The starting design was a 124-residue nanobody modelled against the bacterial multiple antibiotic resistance protein MarA, lying mainly along one of its helices. All structures and effects described here came from computer prediction, and none was confirmed by experiment.

Target sequence: MSRRNTDAITIHSILDWIEDNLESPLSLEKVSERSGYSKWHLQRMFKKETGHSLGQYIRSRKMTEIAQKAEGK

Starting nanobody: EVQLVESGGGLVQPGGSLRLSCAASGRITSTLSMGWYRQAPGKGRELVAGIHPRINLEGYADSVKGRFTISRDNAKNTLYLQMNSLRPEDTAVYYCAFRVRRGGGHGPGSMIYWGQGTLVTVSS

Predicted complex (target, then binder):
Amino acid sequence: MSRRNTDAITIHSILDWIEDNLESPLSLEKVSERSGYSKWHLQRMFKKETGHSLGQYIRSRKMTEIAQKAEGK
Amino acid sequence: EVQLVESGGGLVQPGGSLRLSCAASGRITSTLSMGWYRQAPGKGRELVAGIHPRINLEGYADSVKGRFTISRDNAKNTLYLQMNSLRPEDTAVYYCAFRVRRGGGHGPGSMIYWGQGTLVTVSS
């Protein structure tokens, strides 16, 4: 088990916020404003901590949510 | 409808250890994240340790790194915080939180449930 620095706790908070806001306009600008990090720093930190591109992660989560709604759920 | 019950708090000497437990009961859908927060007198509530299980991410506040370990028992829906090398500044009410996926796609994508807290006092 790795012991993570403040970046990991920041990314945990961002992930939680993304899940709460999937049905709202979500953009890299919004996440940057929410977190207080520049867009570039945020993308690098997110990729380092999660293995995923932040932009692609957001798009993937939104598409999954849309598909679930379209199937009558 | 999810109920969280914390236990394991108490009075301990500096350098001592405590293990906090948070048992979740009720109807639990998809758990998105879990965490331990604390609130010391005169301070805001801060995230101490968290798990995001989808991506296997654990995070710790700098103040507790190397001393605290978050873990879970999926079969029992129980979250733990092992607290070692305790210091007086760790004195606080500790809260567990479960963030779960809201079913049916209504409104916000998640709901957060909080326990009522367990007091940890590190006396020196």

Residues are numbered sequentially along each chain, not by an antibody scheme. The binder's CDR2 laid His52, Ile55 and Leu57 against a patch formed by target Ile11, His12, Leu15, Glu49 and Thr50. CDR1 and CDR3 faced acidic residues: binder Arg99 formed salt bridges with target Asp16 and Asp20, and binder Arg101 with target Glu19 and Glu65. Framework Leu47 and Asp62 touched the target near its N-terminus.

The first round made p.His52Tyr in CDR2, where the histidine had packed against target Leu15. The change was predicted to be helpful and was kept. The pose shifted, and the tyrosine packed against target His12 and Leu15 while hydrogen-bonding to the side chain and backbone of Asp16. Its longer ring and hydroxyl probably suited a spot where nonpolar and polar surfaces meet.

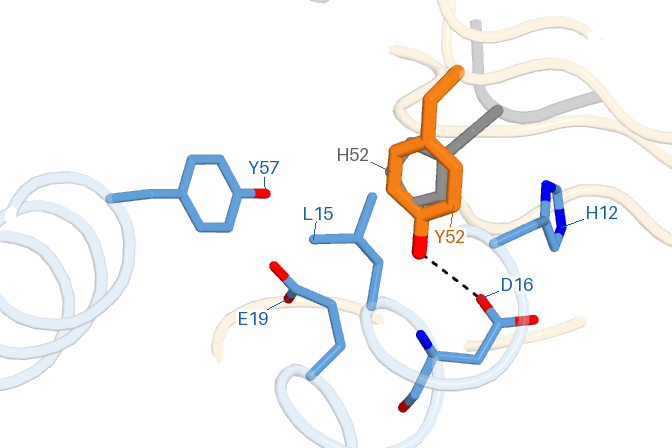
The change p.His52Tyr near target His12, Leu15 and Asp16, with the old side chain gray, the new one orange and target residues blue. Throughout, dashed lines are the polar contacts of just the one model drawn; only those that persist from model to model count as bonds in the text.

Next came p.Ser110Thr in CDR3, whose serine now hydrogen-bonded to target Glu19. This was predicted to be neutral and was not kept. Threonine packed against Glu19 and bonded to Asp20 instead, apparently trading one acidic partner for another.

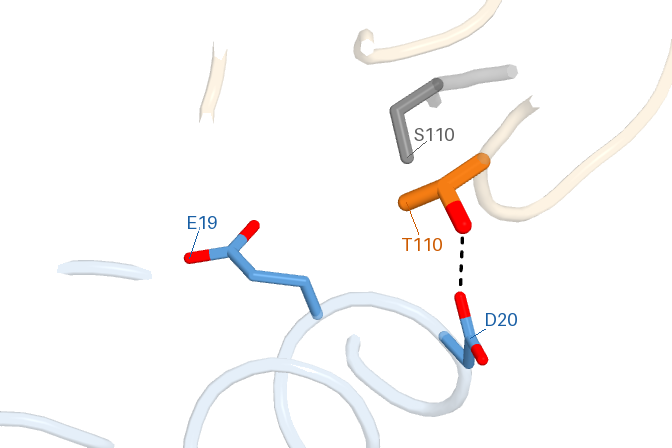
The change p.Ser110Thr by target Glu19 and Asp20, with the old binder laid onto the new pose.

Round three combined p.Ile51Leu, p.Leu57Met and p.Gly105Tyr. Binder Leu57 had packed against target Ala8, Ile11, His12, Glu49 and Thr50, while Ile51 only grazed target His12, and Gly105 the target's C-terminal end. The variant scored far below the best design so far. It could not be placed reliably on the target, and no single change could be blamed.

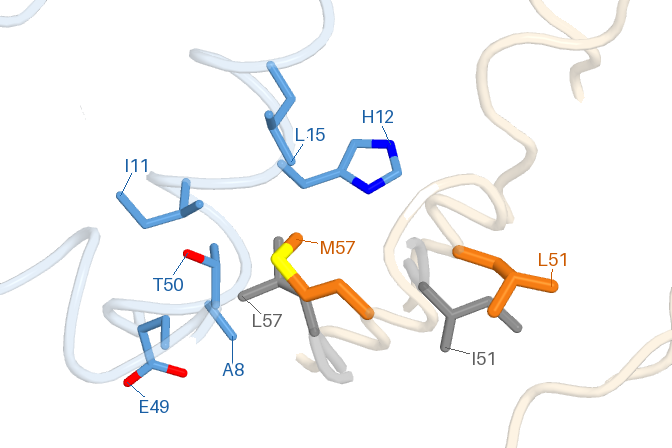
The changes p.Leu57Met and p.Ile51Leu, with target Ile11, His12, Glu49 and Thr50.

Round four tried p.Ile51His alone, at the CDR2 position that brushed target His12. The result was a predicted loss. Histidine made just as little contact, although hydrogen bonds from binder Asp62 and Gly109 disappeared. The effect may have been indirect, through the way residue 51 supports its loop.

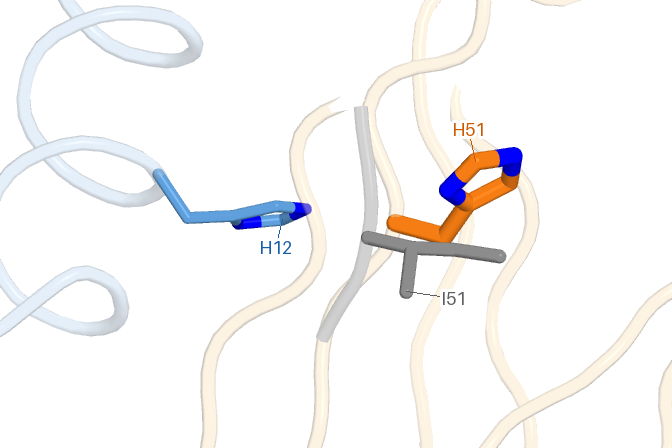
The change p.Ile51His beside target His12.

In round five, p.Ser33Lys, p.Leu57Met and p.Ser110Gly replaced a serine lightly touching target His12 and Asp16, the leucine on the CDR2 patch, and the serine bonded to target Glu19. Together they were predicted to be harmful. With no dependable pose, contacts could not explain why.

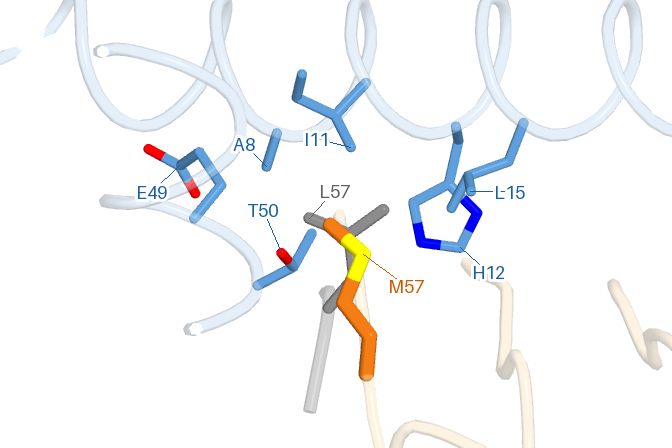
The change p.Leu57Met among target Ile11, His12, Glu49 and Thr50.

Round six brought together p.Leu32Tyr, p.Gly103Arg and p.Ser110Thr. Binder Leu32 had packed against target Glu19, Ser110 had bonded to it, and Gly103 had no lasting contact. This variant scored above the best design so far, and all three changes were carried forward.

Binder Tyr32 and Thr110 each packed against Glu19 and hydrogen-bonded to target Asp20. Binder Arg103 formed a salt bridge with target Glu65 and a hydrogen bond with Gln68. Extra donors and positive charge plausibly suited this acidic surface. Since Thr110 alone had been neutral, the gain probably needed at least one of the other changes.

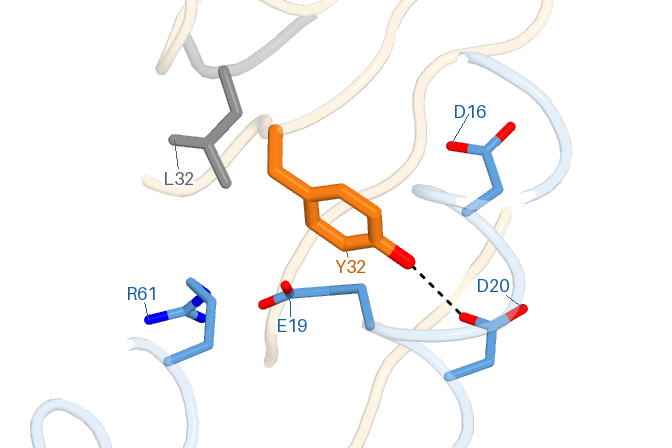
The change p.Leu32Tyr near target Asp16, Glu19 and Asp20.

The seventh round changed CDR3 with p.Arg99Lys, p.Arg101Gln and p.Pro108Asp. Binder Arg99 had formed salt bridges with target Asp16 and Asp20, and Arg101 with target Glu19, Glu23 and Glu65; Pro108 had no stable partner. A large predicted loss followed, and the pose became uncertain. Removing two arginines and adding an acid likely weakened the charge match, though the individual effects were not separated.

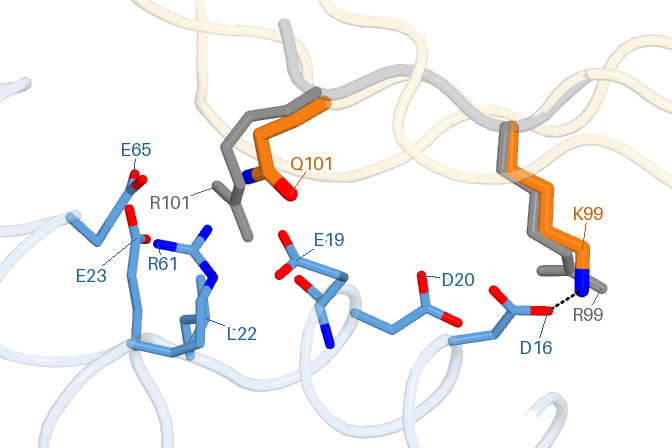
The changes p.Arg101Gln and p.Arg99Lys, with target Asp16, Glu19, Asp20, Glu23 and Glu65.

Round eight reversed a charge with p.Glu58Arg, at a CDR2 residue that scarcely reached target Ala8. It was predicted to be harmless but brought no gain, and was set aside. The arginine stayed equally peripheral, suggesting that positive charge needs a nearby partner to help.

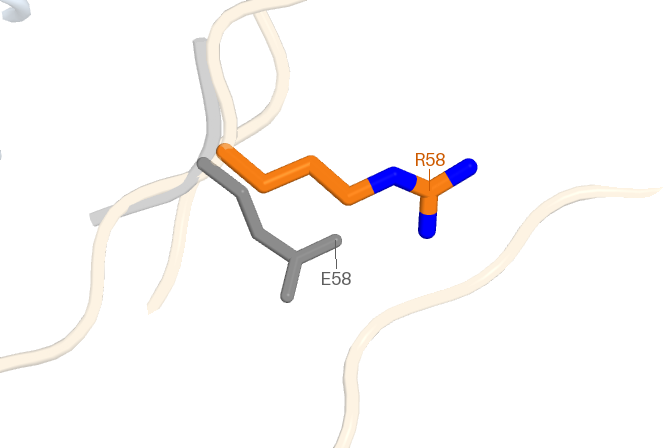
The change p.Glu58Arg, with no target residue close enough to draw.

In round nine, p.Leu57Phe enlarged a side chain that, in the current model, packed only against target His12. The variant scored level with the best design so far, so leucine stayed. The ring reached target Ala8, Ile11, His12, Leu15, Glu49 and Thr50, showing that broader contact need not improve a prediction.

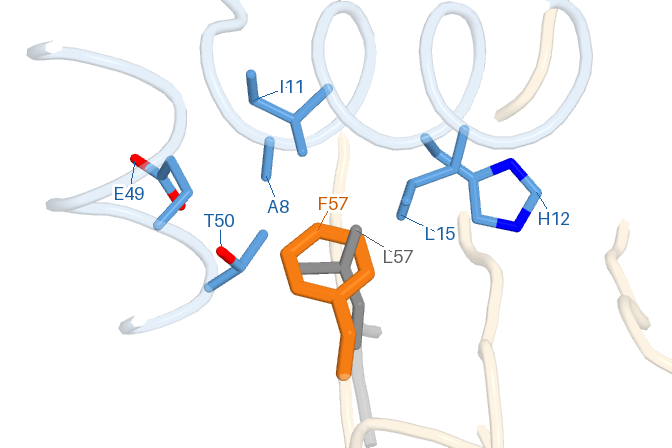
The change p.Leu57Phe among target Ala8, Ile11, His12, Leu15, Glu49 and Thr50.

Round ten trimmed one carbon with p.Ile55Val, where the isoleucine had rested against target Leu15, Thr50 and His52. This gave a large predicted gain and was adopted. Valine kept the contacts with Thr50 and His52 and exchanged Leu15 for target Tyr57, which binder Arg54 now also touched. The smaller side chain may have let CDR2 settle more comfortably, although the contacts only partly explain so large an effect.

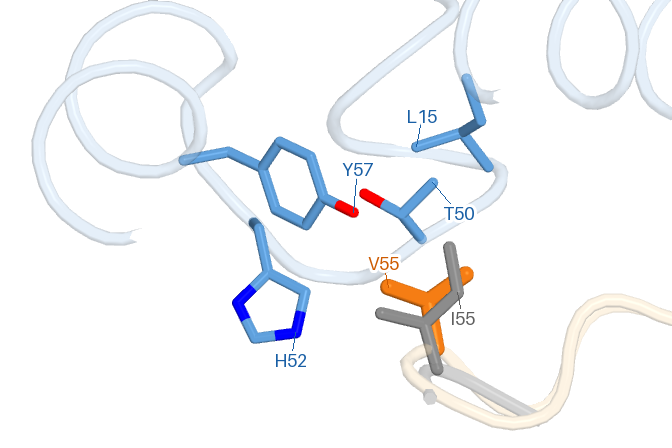
The change p.Ile55Val with target Leu15, Thr50, His52 and Tyr57.

Round eleven tested p.Arg54Leu. The arginine had formed a salt bridge with target Glu19 and packed against target Tyr57 and Arg61, close to the latter's like charge. The change was predicted to be neutral and was not retained. Leucine kept only the Tyr57 contact, so losing an attraction may have offset relieving a repulsion.

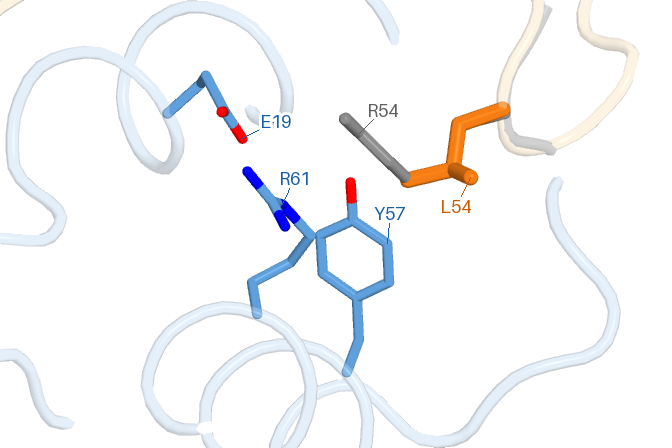
The change p.Arg54Leu near target Glu19, Tyr57 and Arg61.

In round twelve, p.Tyr52Leu replaced the ring that packed against target His12, Leu15 and Asp16 and bonded to the Leu15 backbone. It was predicted to be strongly deleterious. Leucine touched target Ile11, His12 and Leu15, but lost Asp16 and the hydrogen bond. With histidine also having scored below tyrosine, the position seemed to favor a long aromatic side chain with a polar tip.

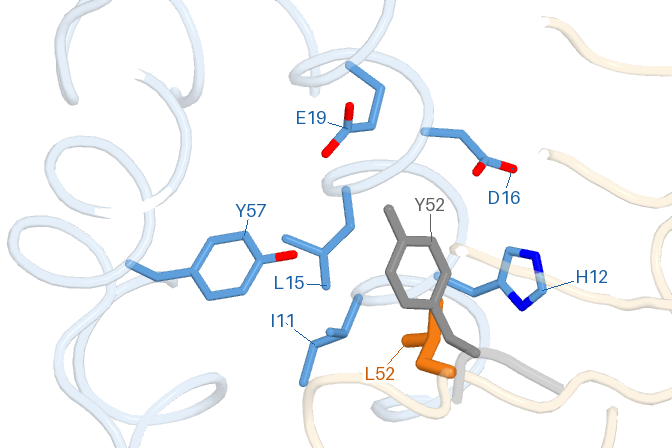
The change p.Tyr52Leu beside target Ile11, His12, Leu15 and Asp16.

Round thirteen combined p.Ile51Leu, p.Leu57Phe and p.Gly59Pro in CDR2. Binder Leu57 had packed against target Ala8, Ile11, His12 and Glu49, while Ile51 skimmed His12 and Gly59 skimmed Ala8 and Ile9. The trio scored below the best design so far. Phenylalanine again spread across the patch, proline met Ala8 and His12, and Leu51 made no stable contact. In CDR1, however, Tyr32 and Ser33 lost their hydrogen bonds to the target, which may have outweighed the added packing.

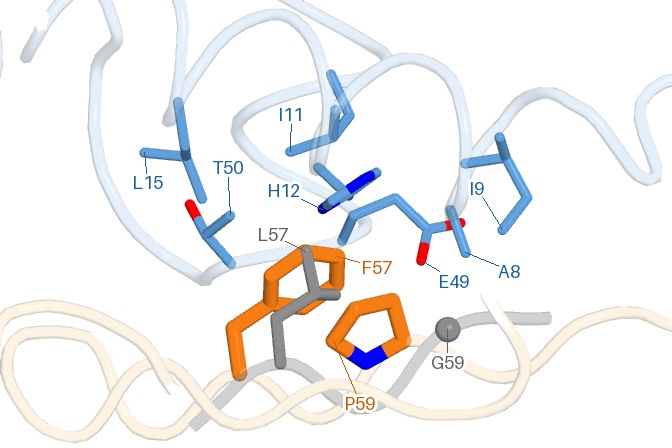
The changes p.Leu57Phe and p.Gly59Pro near target Ala8, Ile11, His12 and Leu15.

Round fourteen applied p.Tyr52Ile, p.Arg101Ala and p.Arg103Gln. The tyrosine had lain on target His12, Leu15 and Asp16; both arginines had paired with target Glu65, and Arg101 also with Glu19 and Glu23. The combination was predicted to be very harmful. The binder took a different pose, with Ile52 against target Ile11, His12, Glu49 and Thr50, and neither Ala101 nor Gln103 holding a contact. Two anchoring regions had probably been weakened at once.

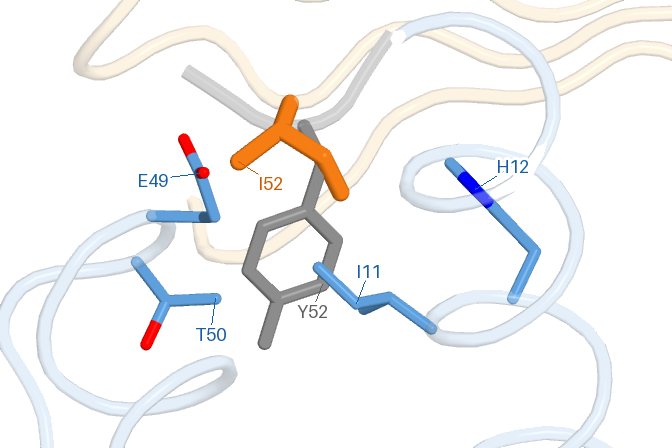
The change p.Tyr52Ile with target Ile11, His12, Glu49 and Thr50, the old binder laid onto the new pose.

In round fifteen, p.His106Arg altered a CDR3 residue with no persistent target contact. The prediction was essentially unchanged, and histidine stayed. Arginine found no partner either, presumably leaving its charge unused.

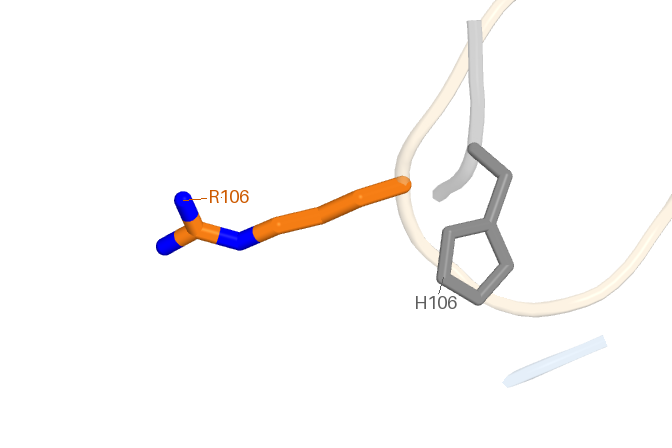
The change p.His106Arg, with the old binder laid onto the new pose and no target residue near enough to draw.

Round sixteen made p.Gly50Arg, p.Tyr52Lys and p.Leu57Phe. Binder Gly50 had only grazed target Ile9 and His12, whereas Tyr52 and Leu57 packed around His12. The predicted loss was large, and no trustworthy pose emerged. Losing the tyrosine was a plausible cause, as was crowding from an arginine in place of glycine, but neither was isolated here.

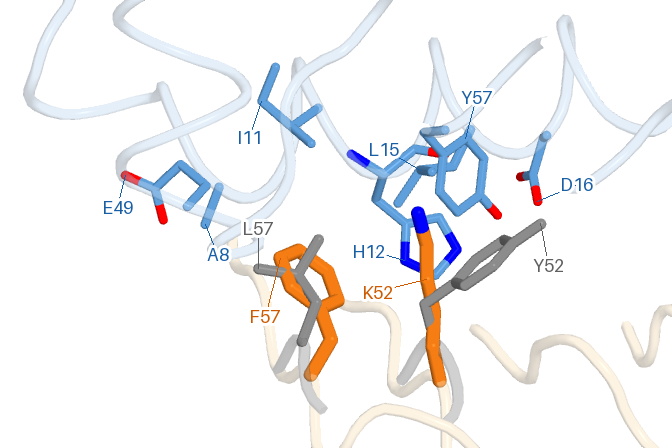
The changes p.Tyr52Lys and p.Leu57Phe near target Ile11, His12, Leu15 and Asp16, with the variant laid onto the earlier design's pose.

The best design overall was the one from round ten, carrying p.Leu32Tyr, p.His52Tyr, p.Ile55Val, p.Gly103Arg and p.Ser110Thr. It scored far above the start, with a confidently predicted interface.

Final nanobody: EVQLVESGGGLVQPGGSLRLSCAASGRITSTYSMGWYRQAPGKGRELVAGIYPRVNLEGYADSVKGRFTISRDNAKNTLYLQMNSLRPEDTAVYYCAFRVRRRGGHGPGTMIYWGQGTLVTVSS

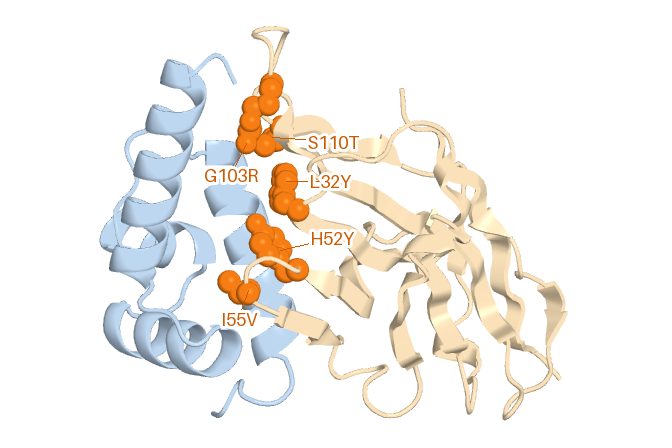
The whole final complex, with the target pale blue, the binder pale orange and side chains that differ from the start as orange spheres.

For this target, the predictions favored a closely fitted CDR2. The clearest preferences were tyrosine at binder position 52, against target His12, Leu15 and Asp16, and a compact valine at 55, against target Thr50, His52 and Tyr57. Leucine sufficed at binder position 57, and position 54 accepted arginine or leucine. Facing the target's acidic residues, the favored designs carried arginines at 99, 101 and 103 and hydroxyl-bearing side chains at 32, 33 and 110, though this evidence came mostly from contacts and combined changes.

The predictions argued against replacing binder Tyr52 with an aliphatic residue, putting histidine at 51, or removing the salt-bridging CDR3 arginines together. Extra bulk at 57, or positive charge with no acidic partner in reach, offered no predicted benefit.